# Design review: a minibinder against a cupin family protein

The target is a quercetin dioxygenase-like cupin family protein from Actinomycetes, possibly one domain of it.

Target sequence: MTAPDTPRDPRPGTPPAAPGRHRVPNLYRDLLLPKTHDHGGRGTLHAHRAYRRPAGAPGTEMAFVDLAVLPPGSSIGVHRHGDDEETYLVLRGSGLMHLDGEEFRVRAGDVVVNRPYGVHGLVNDSASDDLHLLVLDVAPARDGSPAEGR

The site is a largely hydrophobic patch of strands and loops, bordered by charged side chains. The 73-residue minibinder meets it mainly with its first two helices.

Starting design: MPTFAELMQAIFKNLYQEDNIDPRVLARSKYKLVETYGPRFGLTIEDFKPIEGEPFDELFYEDEDGEYRLKPE

Here is the predicted structure of the unmutated complex.
């Protein structure tokens, strides 16, 4: 899952963050944006990119950090990454994780690393509970965007 | 530009303000990420200041060499 890097539409009233600062605004209420059928998955999840490496930033491998909330029945579709490493940390709830051809249950507290060129996805198959996910992406430091696949 | 440690601290400080997330889950998860990425970034648990309300003593013990280690689940 990824927060949109899309220009679609930051919500009105979001406090402006100065570029390059690592201030984290209120993650759950003012900055979550809908992502429908994320990576070909089901339903609509809501996500916020709390940090994105500035273009041209030297020497850091931290590309972005997102918070995502997956309502019951929604999913991040199975997808392949490039040269980035993307980690899912389950903050609340549970689900069915796909990782490189294997599927297994995850729950709050689990950390799942998708290595470069790996394939992953996550389904919230709960009938009633949201799944809350922190997404950490580590990619080679460059002056452009992070690698594909979030 | 934040270091990995600074960014993780800022994010987890924000998350600890959420009543709907178990603080033990947050603390253990933060330190699992430190273990995962610490070798790459040259970091240890001591590089992360405890966050107010974080159940550090519940999760860590000091070994005989004075280093903190995560308690088994």
């Amino acid at each position: 899952m990824t927060a949109p890097d899309t220009p679609r539409d930051p919500r009105p009233g979001t406090p402006p963050a100065a570029p390059g600062r690592h201030r984290v605004p209120n993650l759950y209420r003012d900055l979550l944006l809908p992502k429908t059928h994320d990576h070909g998955g089901r339903g609509t999840l809501h996500a916020h990119r709390a940090y994105r490496r500035p273009a041209g930033a030297p020497g850091t491998e931290m590309a972005f950090v997102d918070l995502a909330v997956l309502p019951p029945g929604s999913s991040i579709g199975v997808h392949r990454h490039g040269d980035d490493e993307e980690t899912y940390l389950v903050l609340r709830g549970s689900g069915l994780m796909h990782l490189d051809g294997e599927e297994f249950r995850v729950r709050a507290g689990d950390v799942v690393v998708n290595r470069p060129y790996g394939v992953h996805g996550l389904v919230n198959d709960s009938a009633s509970d949201d799944l809350h996910l922190l997404v950490l992406d580590v990619a080679p430091a460059r002056d452009g965007s992070p690698a594909e696949g979030r | 530009m934040p270091t990995f440690a600074e960014l993780m601290q800022a994010i987890f400080k924000n998350l600890y303000q959420e009543d709907n997330i178990d603080p033990r889950v947050l603390a253990r998860s933060k330190y699992k990420l430190v273990e995962t990425y610490g070798p790459r970034f040259g970091l240890t648990i001591e590089d992360f200041k405890p966050i107010e309300g974080e159940p550090f003593d519940e999760l860590f013990y000091e070994d005989e060499d004075g280093e903190y280690r995560l308690k088994p689940e």

All structures and binding effects described here come from computation, not measurement. Edited residues are always the binder's, and their contact partners are the target's.

## 1. S29L

S29, in helix 2, rests against target L89. Versus the starting design, S29L is predicted to bind better, and it becomes the current lead. The leucine keeps L89 and also reaches L91 and G109. A larger nonpolar side chain probably covers this hydrophobic surface more fully than serine can.

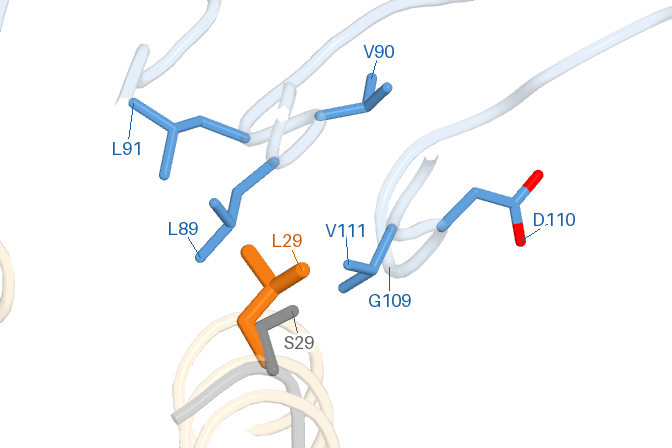
S29L near target L89, L91 and G109, with the old side chain gray, the new one orange and target residues blue. Only one of the repeated predictions is pictured each time, with dashes for its possible hydrogen bonds; a bond that most other predictions lack is treated as absent in the text.

## 2. K32V + Y37G

In helix 2, K32 hydrogen-bonds to the G109 backbone, forms a salt bridge with D110 and packs against V111. Y37 hydrogen-bonds to E85 and T87 and lies against L136 and V138. Predicted affinity falls sharply, and the pair is discarded. Valine retains only V111, glycine makes no stable contact, and the binder shifts position. Losing tyrosine's combined polar and nonpolar fit is a plausible cause, though the edits are not separated here.

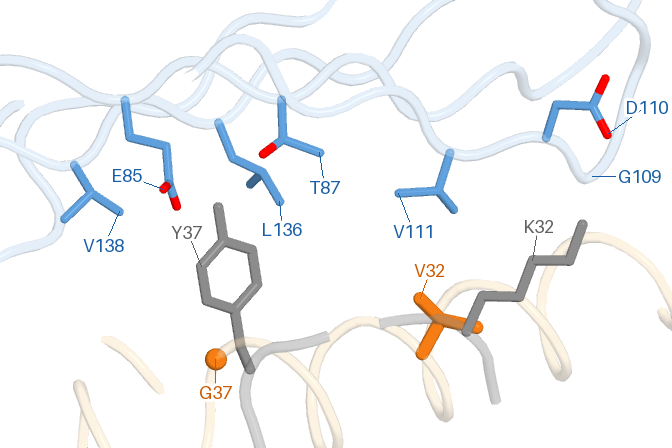
K32V + Y37G, with target E85, T87, D110 and V111.

## 3. E18Y + N20I

E18, in helix 1, touches Y28, while the backbone of loop residue N20 hydrogen-bonds to R92. The variant brings no predicted gain or loss and is set aside. Y18 bonds to the V24 backbone and meets P25 and N26, while I20 gives up R92 for Y28. The new contacts may simply offset the old.

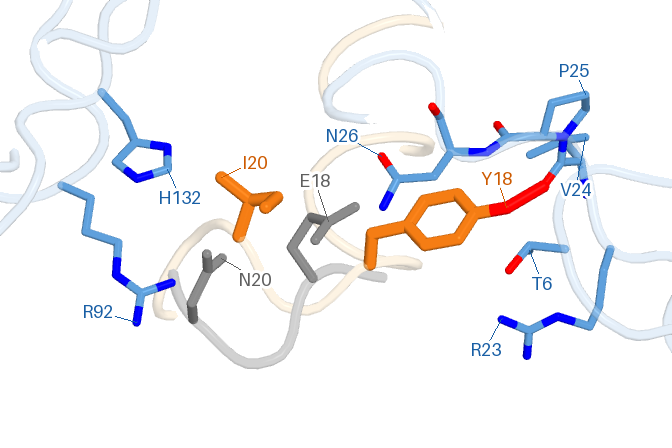
E18Y + N20I, with target V24, P25, N26 and R92.

## 4. N14Q + E18D

N14, in helix 1, hydrogen-bonds to the backbone of V24, P25 and L27, and E18 sits against Y28. Modelled binding moves neither up nor down, so the current lead stands. Q14 only grazes the target loop, while D18 forms a salt bridge with R29. Either that bridge compensates or the asparagine's bonds contribute little.

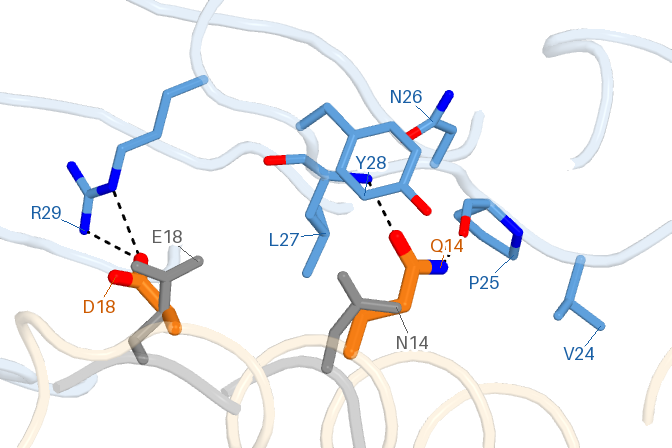
N14Q + E18D, with target V24, P25, L27 and R29.

## 5. E18D + N20G

This candidate again alters the residues touching target Y28 and R92. Versus the current lead, it is predicted to bind equally well and is not adopted. D18 brushes N26 and R29, and G20 scarcely reaches R92. Neither original side chain appears essential.

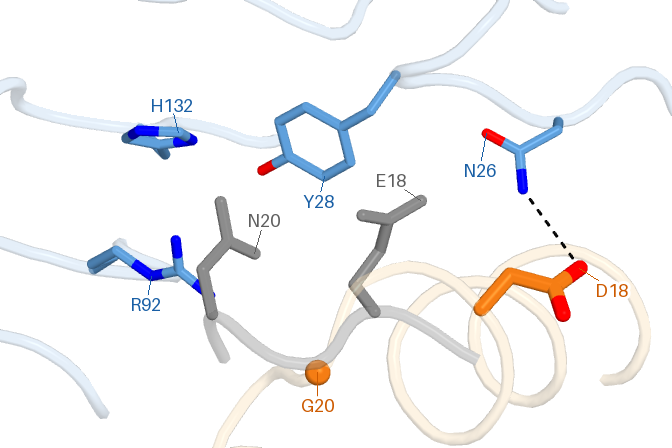
E18D + N20G, with target N26, Y28 and R92.

## 6. R40F

R40, in helix 2, forms salt bridges with E61 and E85. With phenylalanine there, predicted affinity is maintained, and the current lead keeps arginine. The ring packs against E61. The bridges may be worth little net, since pairing charges means displacing their water.

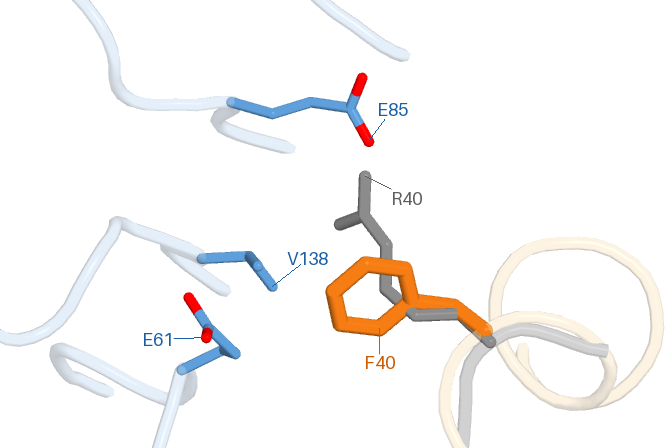
R40F, with target E61, E85 and V138.

## 7. K32S

K32, which contacts G109, D110 and V111, now changes alone. The variant is computed to be no better and no worse, and is left behind. Serine keeps only a faint touch on V111. The lysine's contacts therefore look dispensable, pointing to Y37G as the likelier problem in candidate 2.

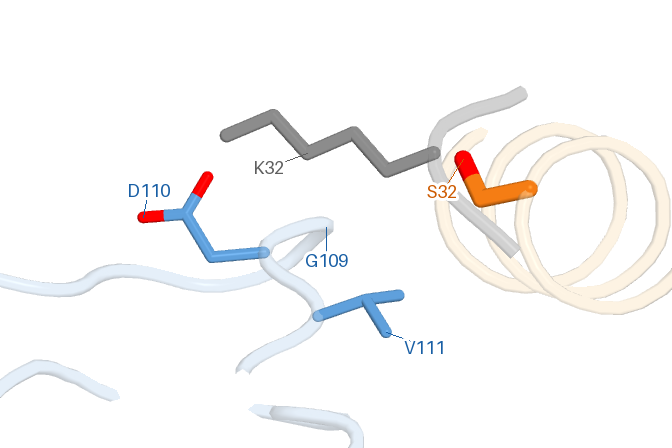
K32S, with target G109, D110 and V111.

## 8. D19A + F41Y

D19, in helix 1, has no stable target contact, while F41, in helix 2, packs against E61 and V138. Predicted binding moves upward, and this pair joins S29L in the current lead. Y41 preserves the packing and adds a hydrogen bond to E61, and the A19 backbone bonds to R92. A hydroxyl suits a ring lying beside a carboxylate, but either edit could supply the gain.

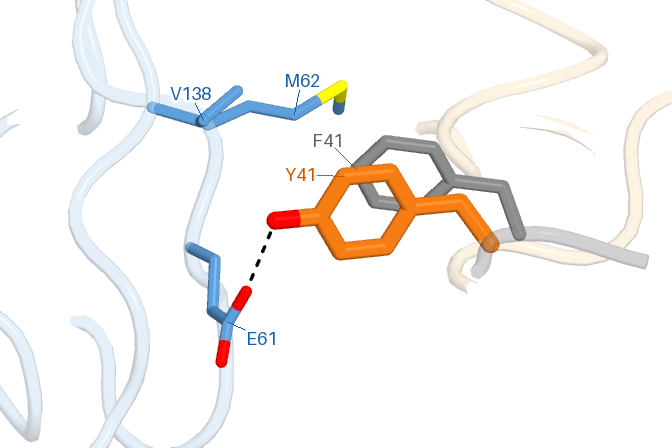
F41Y, with target E61, M62 and V138.

## 9. I21W

I21, in the loop after helix 1, leans on R92. Versus the current lead, I21W is predicted to bind worse and is dropped. Tryptophan touches more of the target (Y28, L91, R92 and H132), but binder A19 and N20 lose their backbone bonds to R92, and binder Y37 loses its packing on E85. The bulky ring may disturb how the binder seats.

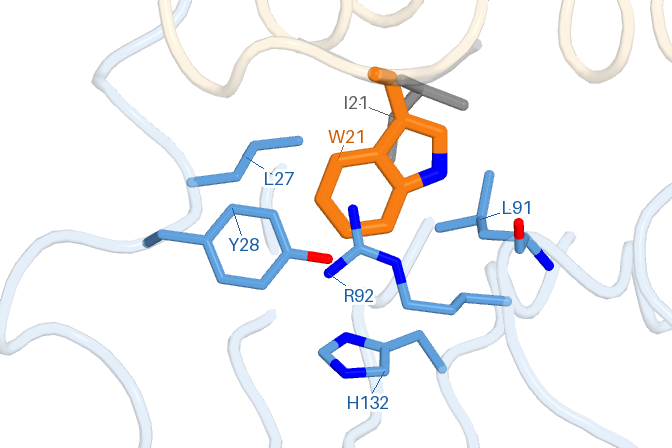
I21W, with target Y28, L91, R92 and H132.

## 10. E46R

E46, in helix 3, has no lasting contact with the target. Predicted affinity is unchanged, and the edit is not kept. Arginine finds no partner either, so the charge reversal probably lies too far from the interface to matter.

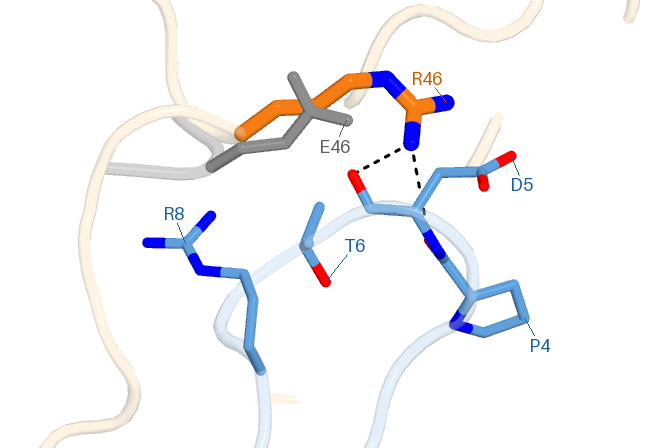
E46R, with the old binder overlaid on the new pose and target P4, D5, T6 and R8 drawn.

## 11. N14D

In the current lead, N14 only skims P25. The aspartate variant offers no modelled gain or loss and is passed over. D14 packs against N26 and L27 and bonds to the L27 backbone. As in candidate 4, contacts from this position seem to count for little.

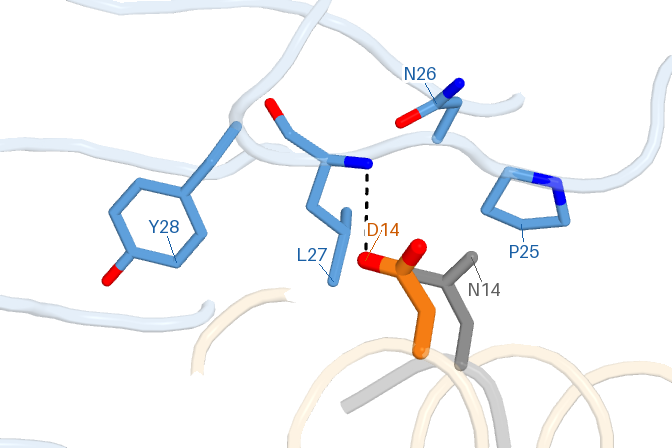
N14D, with target P25, N26 and L27.

## 12. F12D

F12, in helix 1, makes only glancing contact with L89. Computed binding moves downward, so phenylalanine stays. Aspartate has no stable partner, and binder I11 and Y41 lose their packing on L134 and V138. The ring's slight target contact hardly explains this; it may instead support the binder's own fold.

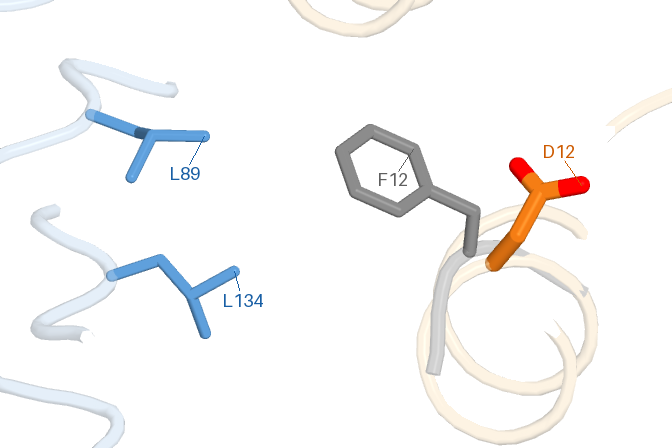
F12D, with target L89 and L134.

## 13. A19P

A19 hydrogen-bonds to R92 through its backbone. Versus the current lead, A19P is predicted to bind worse and is rejected. Proline has no settled target contact, and binder Y37 and Y41 lose packing on E85 and V138. Its rigid ring may distort helix 1, with effects across the interface.

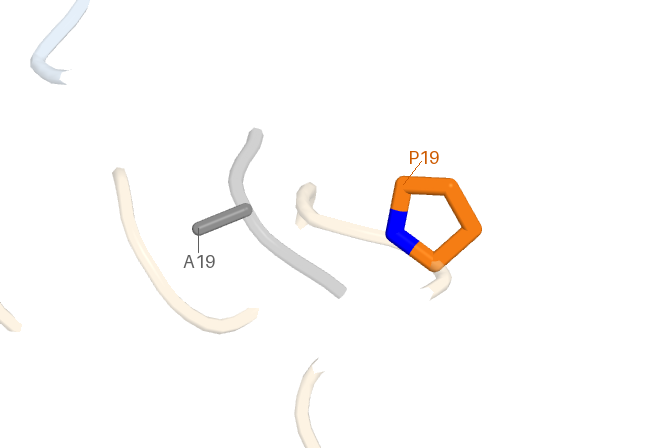
A19P, with the old binder overlaid on the new pose and no target residue near enough to draw.

## 14. M1N + V25L

The N-terminal M1 lies against P54, A57 and T60, and V25, in helix 2, against L91 and A108. Predicted affinity holds level, and neither edit is carried forward. N1 grazes P54 and A57, while L25 keeps only A108. Both backbone bonds to target R92 also disappear, so their loss alone is unlikely to explain candidates 9 and 13.

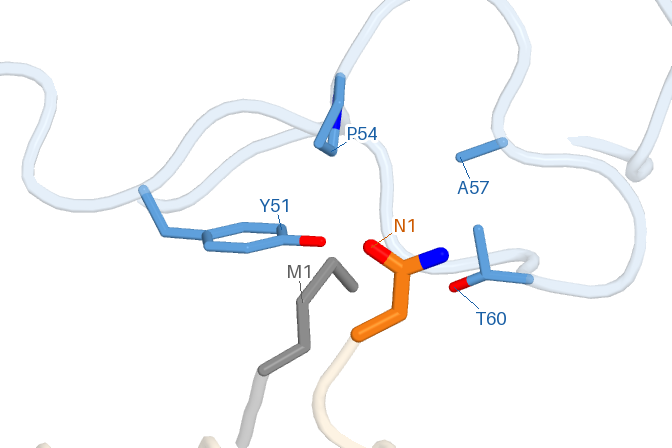
M1N, with target P54, A57 and T60.

## 15. K32D + Y37D

K32 now touches just V111, while Y37 hydrogen-bonds to E85 and T87 and packs against E85 and L136. The variant is dropped, with far weaker predicted binding. D32 still meets V111. D37 bonds to T87 and pairs with R115, but loses the ring's packing and places negative charge beside E85. Tyrosine's removal is again the likelier cause, although D32 may contribute.

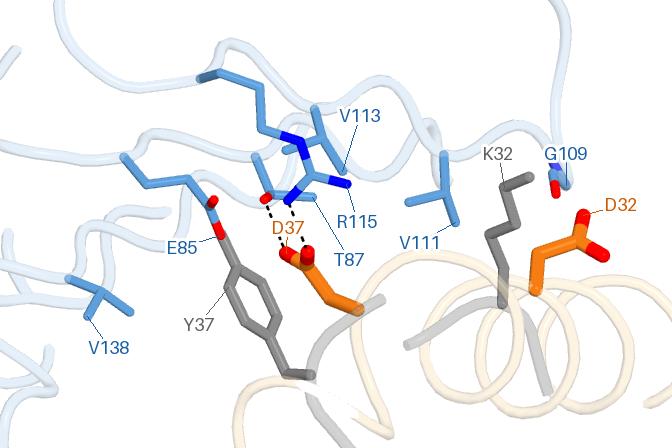
K32D + Y37D, with target E85, T87, V111 and R115.

## 16. F12A + L15A

In helix 1, F12 brushes L89, and L15 packs against L27 and L91. Predicted binding declines, and the current lead is retained. A12 makes no stable contact, and A15 barely reaches L27. Lost hydrophobic bulk is the probable reason, but since F12D alone also fares worse, L15's share is uncertain.

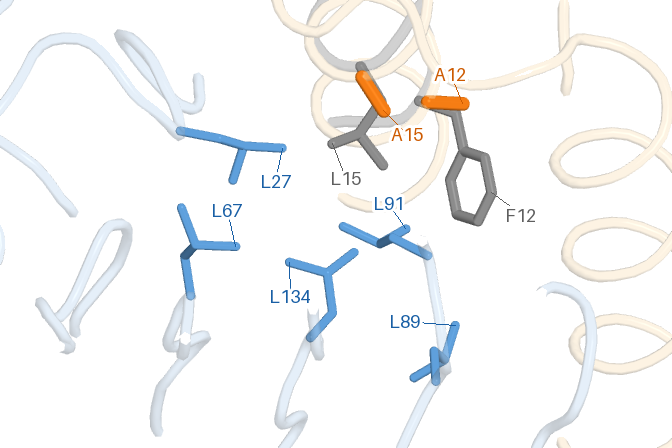
F12A + L15A, with target L27, L89 and L91.

## The final design

The best design is candidate 8, carrying D19A + S29L + F41Y. It is predicted to bind far better than the start, with a confidently modelled interface.

Final sequence: MPTFAELMQAIFKNLYQEANIDPRVLARLKYKLVETYGPRYGLTIEDFKPIEGEPFDELFYEDEDGEYRLKPE

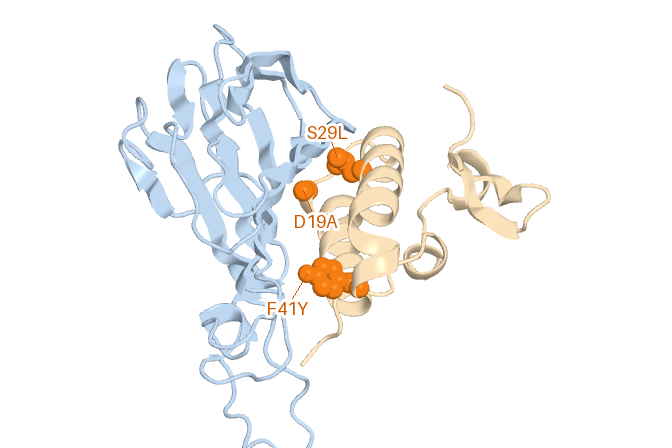
The final complex, with the target pale blue, the binder pale orange and side chains differing from the start as orange spheres.

## What this target wants

The predictions favor nonpolar side chains over the hydrophobic patch. The clearest case is binder L29 against target L89. Binder L15 covers L27 and L91, while F4, L7 and I11, never edited, cover M62, Y51, V65, L134 and L136.

At the acidic edge, they favor tyrosines that both pack and hydrogen-bond: binder Y37 at target E85, T87 and L136, and Y41 at E61 and V138. Evidence for both comes from paired edits. Binder position 12 does best with its phenylalanine, and position 19 with alanine.

Binder positions 1, 14, 18, 20, 25, 32, 40 and 46 each tolerate at least one substitution without predicted benefit. The changes to avoid are glycine or aspartate at 37, proline at 19, tryptophan at 21, and stripping hydrophobic bulk from 12, alone or together with 15.